Mutations in a nanobody against a rhodanese-like domain-containing protein

The target is the rhodanese-like domain-containing protein from the Rickettsiales endosymbiont of Stachyamoeba lipophora.

Target sequence: MYKILNRGDFVNNLHAQGDASCERIDNSVLSIEAFSKLQSDSKAILLDVRTQEEWQTIGSPDLSSISRQAVKISWRRSPDMEINPHFLDEIMHILNSKQPTIYVMCRSGARSFQASEFLKHHGFNAINIMDGFEGSTKGQGWKNSNLPWGL

Starting nanobody, numbered sequentially: QVQLQESGGGLVQAGGSLRLSCAASGTGFNIIAMGWYRQAPGKERELVASISSSGIPNYADSVKGRFTISRDNAKNTVYLQMNSLKPEDTAVYYCAVLLLPGRGGPGVLRYWGQGTQVTVSS

Backbone model:
């Protein structure tokens, strides 16, 4: 009997749908949970995978109260919204061989889900923030939860 | 939808070499990463090597300098050249493919191969 990490993994592969992949990722967190985890783990990082335009016009998390900065690396680049071909090497450069827990955030959790699964495929400990910066059906989001942020 | 064909496993003496390959076939998908994981008896599955669609590799520390991952994008095939094999490398090796659904929709799909046994005798 070979070890199946999860029977859902096998079923999800066979059915090949994004919703099934989301259900498989049971270590996703809300933005309020992610901030709490960042407070308690000084080595963890927040990875904001939105576009530069979003950072400039909507704002971004402000982690200065816990002596950190969000790492900002786009998963998809405007205007085409194609996958950033340098995403992996940009992240590896910032991490400099360290293996922190990476909390991944976008606007509403969809891009960050893709980015976190990509990072996990490459061996990183990545956790999706499922309600993002601005919220989703799963939660209020970083901004609306009164977590620290700014322009 | 996606079919994975693995090859290259087997029995080899310590210090020897093996080359694994895994070809992905199918339509309507965008492969963004491919890689190899392994699982020894009684242990959890672990990354061996991965490679992005742009050709950026990442390696487990235990295999750096001995293993080389590469891909042929035209054939959607990933290769793992394993040199200087050690008994500790004995495991079932699994091809893994990560892809996006078409038209940029949300979600991600992961496919695993059936695994190929690599046995390194002392």
């Amino acid at each position: 009997m070979y070890k199946i990490l999860n029977r859902g993994d096998f079923v999800n592969n066979l059915h090949a749908q994004g919703d099934a992949s989301c259900e498989r990722i049971d270590n996703s967190v809300l933005s309020i949970e992610a901030f709490s985890k960042l407070q308690s783990d000084s080595k963890a990082i927040l990875l904001d995978v939105r576009t530069q335009e979003e950072w400039q016009t909507i704002g971004s998390p402000d982690l200065s109260s816990i002596s950190r900065q969000a790492v900002k690396i786009s998963w998809r680049r405007s205007p085409d919204m194609e996958i950033n071909p340098h995403f992996l090497d940009e992240i590896m450069h910032i991490l400099n061989s360290k293996q922190p827990t990476i909390y991944v955030m976008c606007r509403s959790g969809a891009r960050s889900f893709q980015a976190s699964e990509f990072l996990k495929h490459h061996g990183f400990n990545a956790i999706n923030i499922m309600d993002g910066f601005e919220g989703s059906t799963k939660g209020q989001g970083w901004k609306n939860s009164n977590l620290p942020w700014g322009l | 939808q996606v079919q994975l064909q693995e090859s290259g496993g087997g029995l080899v003496q310590a210090g020897g070499s093996l080359r694994l390959s895994c070809a992905a076939s199918g339509t309507g998908f965008n492969i963004i990463a491919m890689g190899w994981y392994r699982q020894a008896p009684g242990k959890e599955r672990e990354l061996v090597a991965s490679i992005s669609s742009s050709g950026i590799p990442n390696y487990a520390d235990s295999v750096k300098g001995r293993f080389t991952i590469s891909r042929d994008n035209a054939k959607n095939t990933v290769y793992l050249q394993m040199n200087s094999l050690k008994p500790e490398d004995t495991a079932v090796y699994y091809c893994a493919v990560l892809l996006l659904p078409g038209r940029g929709g949300p979600g991600v799909l992961r496919y695993w191969g059936q695994g190929t046994q690599v046995t390194v005798s002392s």

All structures and binding effects here are predicted by computation, and none is measured in a laboratory.

The first mutant is A33S/L109R. The binder's A33, in CDR1, rests against target F118, H121 and H122, while L109 in CDR3 has no lasting contact. This binder is predicted to fall far short of the running best, which is the starting design. S33 adds hydrogen bonds to both histidines and R109 meets target G18, but the binder shifts and its G107 loses a backbone hydrogen bond to target Q114. The new bonds may not repay the cost of burying a hydroxyl.

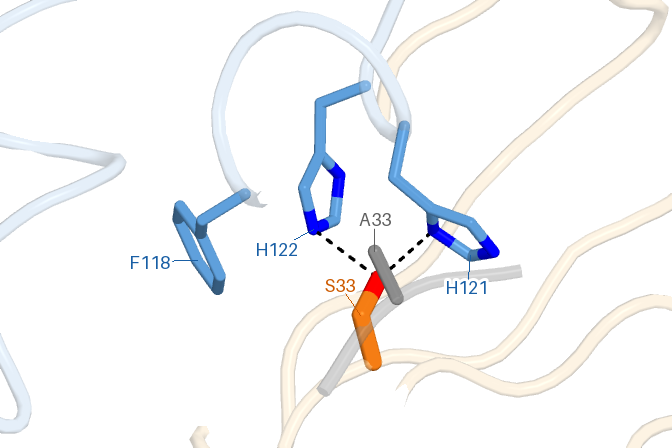
A33S beside target F118, H121 and H122, with the old side chain gray, the new one orange and target residues blue. Dashes in these pictures mark polar contacts in a single prediction; the text follows the consensus of the predictions, so the two can differ.

A33S/L99V pairs the same serine with a mutation at L99, a CDR3 residue without stable target contact. Here the prediction is that binding is down. S33 again bonds to the histidines, V99 stays uninvolved, and binder Y37 loses its hydrogen bond to the target K120 backbone. Both losses share serine, making it a suspect, though it is never tested alone.

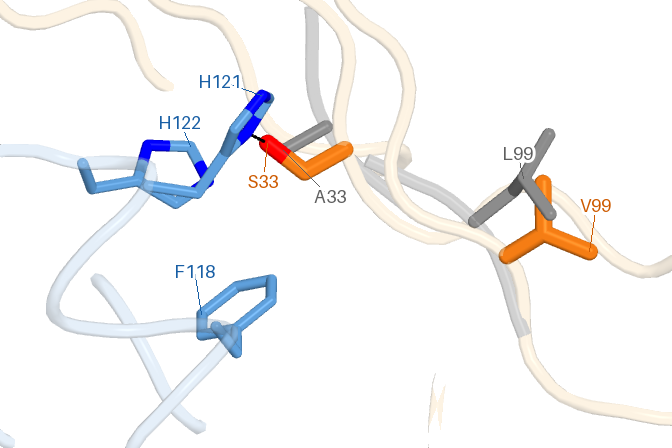
A33S/L99V with target F118, H121 and H122.

V97H/V108H replaces two CDR3 valines: V97 grazes target H121, and V108 lies against target F113 and E117. The pair is expected to render the binder far less potent than the running best. No reliable binding arrangement emerges, perhaps because polar rings fit poorly where compact hydrophobic side chains sat.

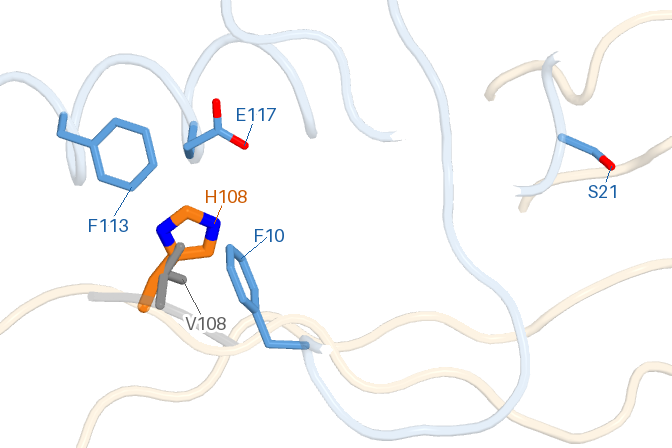
V108H with target F10, S21, F113 and E117.

L98Y/V108D alters the same valine along with L98 in CDR3, which contacts target F118 and H121. With these mutations, the complex is predicted to form much less readily, and its geometry is uncertain. Tyrosine may crowd the helix bearing these target residues, while aspartate would put a negative charge near target E117.

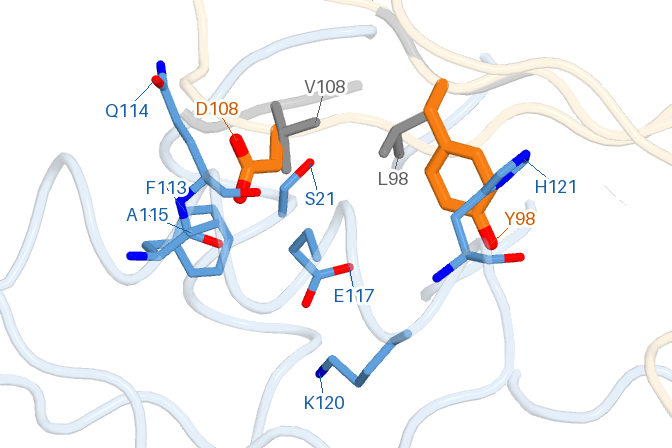
L98Y/V108D, superimposed on the earlier design's pose, with target F113, E117, K120 and H121.

In S50L/L109V, the binder's S50, in CDR2, touches and hydrogen-bonds to target H122, whereas L109 has no regular partner. The mutant is predicted to underperform the running best by a wide margin. It finds no dependable placement. Leucine cannot make the serine's hydrogen bond, a plausible cause, although V109 may contribute.

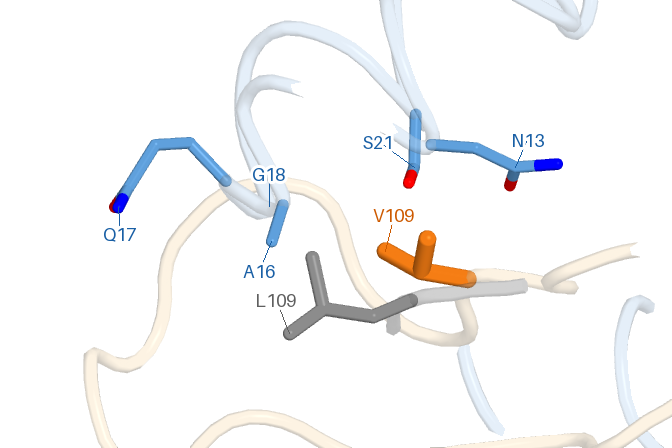
L109V, superimposed on the earlier design's pose, near target A16, Q17, G18 and S21.

L109R/R110T changes the unengaged L109 and its CDR3 neighbor R110, which forms a salt bridge with target E117. The computed call is that binding is up, and both mutations enter the running best. R109 reaches target Q17, T110 only brushes target H121, and binder V108 gains contact with target Q114. The binder's L100 and G107 lose contacts as it moves. The salt bridge appears dispensable, and R109 is tolerable in this pairing, but the contacts do not clearly explain the gain.

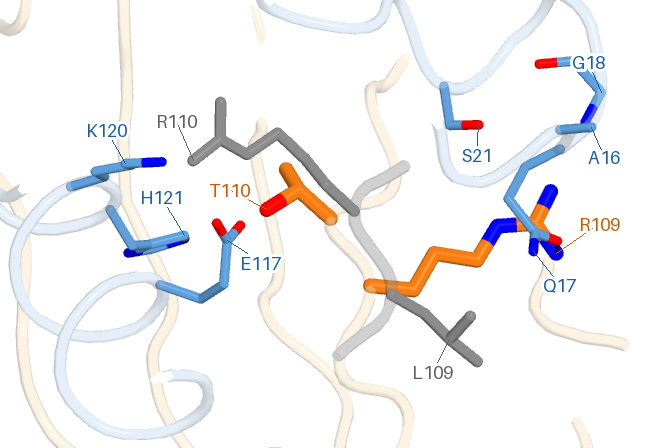
L109R/R110T with target Q17, G18, E117 and H121.

S50G/I51R changes two CDR2 residues at target H122: S50 hydrogen-bonds to it and I51 scarcely reaches it. These mutations are expected to leave the binder far less potent. The model gives no trustworthy pose. Glycine removes the hydroxyl, and arginine may disturb the fold at a position that usually faces the nanobody core.

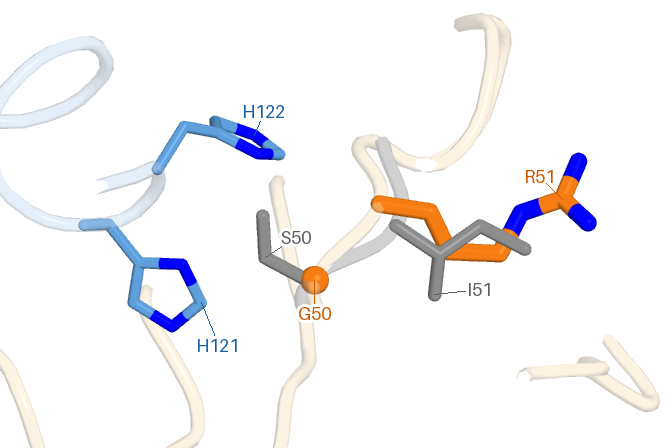
S50G/I51R, superimposed on the earlier design's pose, with target H121 and H122.

In N58V/V108I, the binder's N58, in CDR2, contacts target M92 and hydrogen-bonds to the target H122 backbone, while V108 sits against target F113, Q114 and E117. The complex is predicted to form more readily, and this mutant becomes the running best. V58 trades the hydrogen bond for packing against M92 and H122, I108 keeps the valine's partners, and binder R45 gains contact with target F10. Better hydrophobic packing at either site could account for the gain.

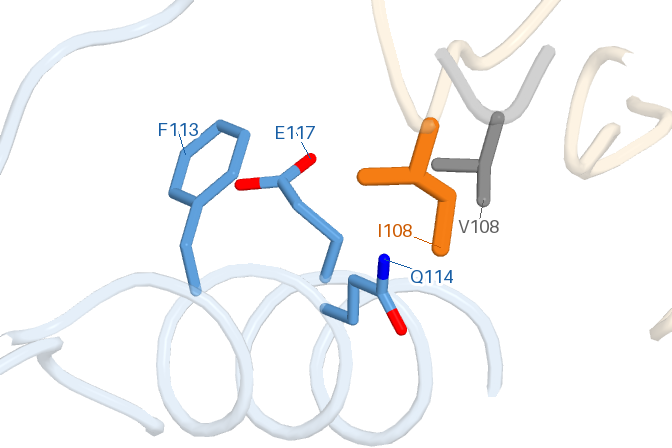
V108I with target F113, Q114 and E117.

S52T/I56S concerns CDR2, where S52 touches target F118 and I56 lies against target L88 and D89. This binder is predicted to underperform the running best. T52 adds contact with L88, and S56 hydrogen-bonds to D89 but no longer covers L88. Binder S54 loses its bond to the target P85 backbone, and V58 leaves target H122. An exposed hydrogen bond is probably a poor substitute for the isoleucine's packing.

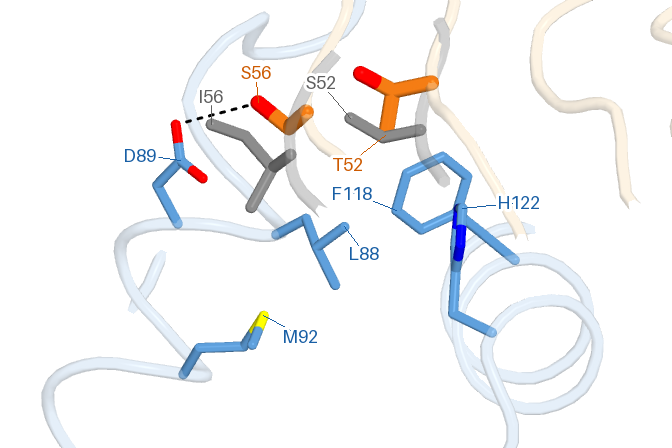
S52T/I56S with target L88, D89 and F118.

S50H/I56L replaces the binder's serine against target H122 and its isoleucine against target L88 and D89. Predicted binding is sharply down, with no credible docking arrangement. Every replacement of S50 accompanies a large loss, suggesting that this site needs both small size and a hydroxyl, though each comes with a second mutation.

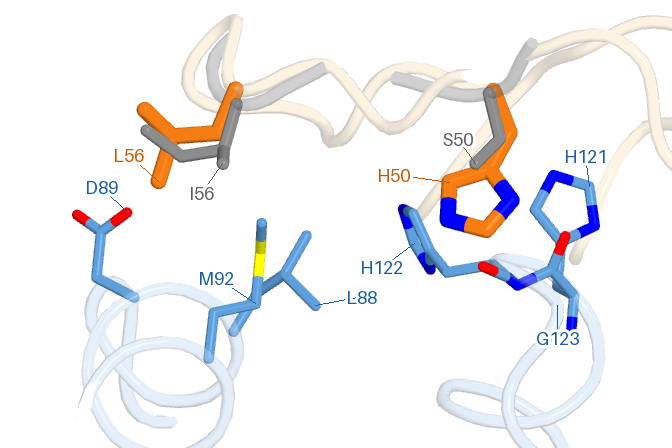
S50H/I56L, superimposed on the earlier design's pose, with target L88, D89 and H122.

In A33N/L100H, the binder's A33 sits against target H121 and H122, and L100 in CDR3 lightly touches target R76, I83 and Q114. The pair is expected to make the binder much less potent. Its position on the target is unresolved. Like serine, asparagine adds bulk and polarity to a site that seems to suit a methyl group, but H100 could share the blame.

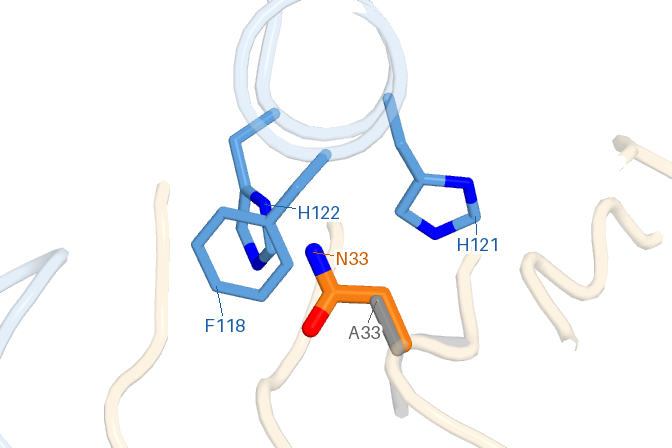
A33N, superimposed on the earlier design's pose, with target F118, H121 and H122.

I32L/S52A changes I32 in CDR1, which contacts target W75 and F118, and S52, which also meets F118. The modelled complex forms more readily, and both mutations join the running best. L32 extends its contacts to target I83, while A52 stays against F118. Binder S54 loses its bond to target P85 here too, so that bond seems unnecessary. Either mutation may improve the match to this nonpolar patch.

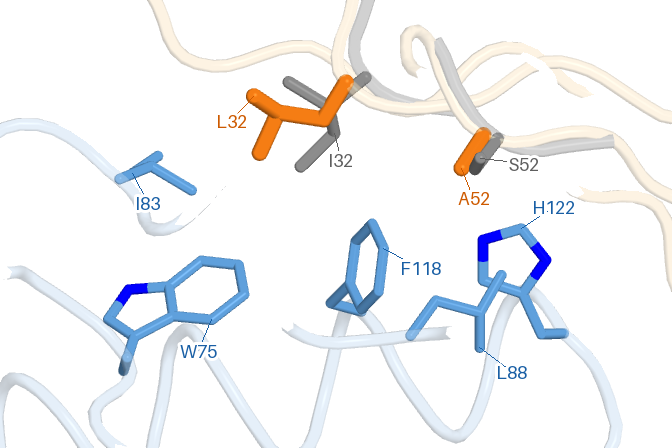
I32L/S52A with target W75, I83 and F118.

In P57A/G105S, the binder's P57, in CDR2, skims target M92, and G105 in CDR3 now has no persistent contact. The mutant is predicted to roughly match the running best and is not kept. Neither new side chain engages the target further. Binder W112 gains contact with target L14 while A33 loses target H122, changes that may offset each other.

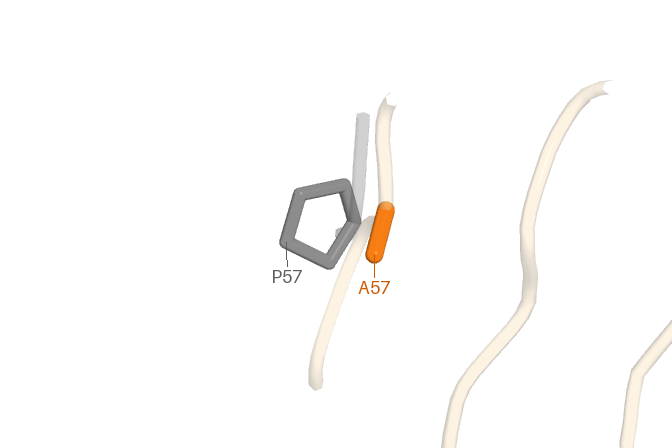
P57A, with no target residue close enough to draw.

L32D/I108L alters the binder's L32, set against target W75, I83 and F118, and I108, which contacts target F113, Q114 and E117 and bonds through its backbone to target R24. The prediction is that binding is far down. No convincing pose results. Burying a charge among hydrophobic residues is the likelier cause, although leucine's different branching may also matter.

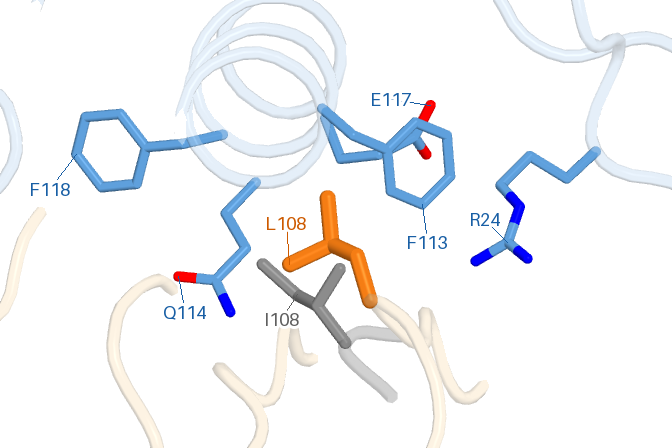
I108L, superimposed on the earlier design's pose, with target R24, F113, Q114 and E117.

P57A/P101Y again replaces the proline at the edge of target M92, together with P101, a CDR3 residue lacking steady contact. The pair is expected to render the binder more potent, and it becomes the running best. A57 remains marginal and Y101 has no stable partner. However, binder L4 now meets target A20, and the binder's R103 backbone bonds to target R76, despite the nearby like charges. Since P57A gives no gain with G105S, P101Y is the likelier contributor, perhaps by reshaping CDR3.

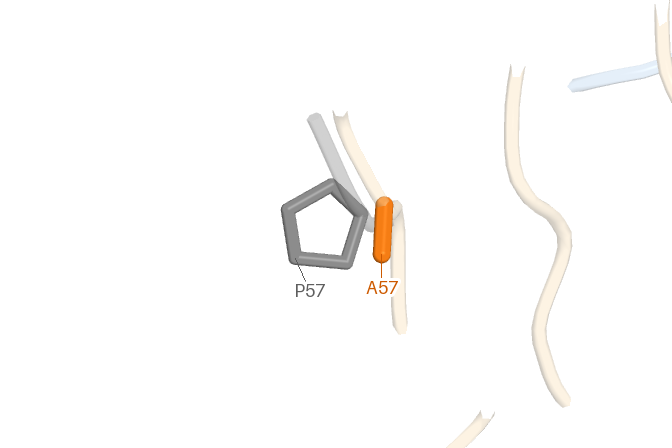
P57A, with no target residue near enough to be shown.

The overall best carries I32L/S52A/P57A/N58V/P101Y/V108I/L109R/R110T. It is predicted to bind far better than the starting design, with a confidently modelled interface.

Final sequence: QVQLQESGGGLVQAGGSLRLSCAASGTGFNILAMGWYRQAPGKERELVASIASSGIAVYADSVKGRFTISRDNAKNTVYLQMNSLKPEDTAVYYCAVLLLYGRGGPGIRTYWGQGTQVTVSS

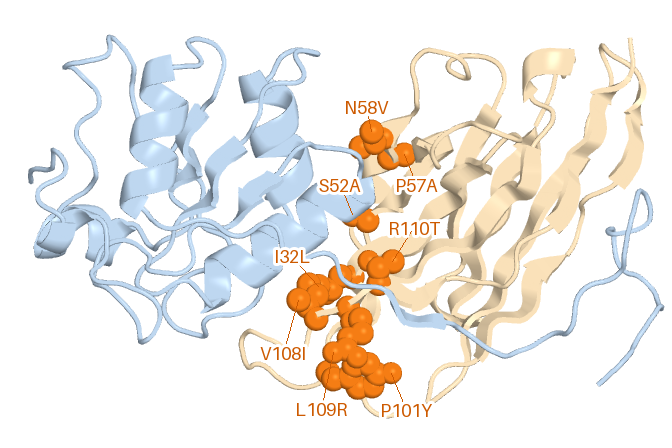
The final complex, with the target pale blue, the binder pale orange and side chains that differ from the start as orange spheres.

The predictions favor hydrophobic cover of this target's helical face: binder L32 on W75 and I83, A52 and L98 on F118, I56 and V58 across L88 and M92, and I108 on F113, Q114 and E117. Target H121 and H122 appear to want small neighbors, namely binder A33 and the hydrogen-bonding S50, with Y37 bonding to the target backbone at K120 and H121. CDR3 adds backbone hydrogen bonds to target R24, R76 and Q114 and a salt bridge from R103 to target E82, while a salt bridge to target E117 seems optional.

With the caution that every mutation is tested in a pair, the predictions argue against replacing binder S50, placing polar residues at 33 or 56, enlarging L98, and introducing acidic or polar side chains at 32 or 108.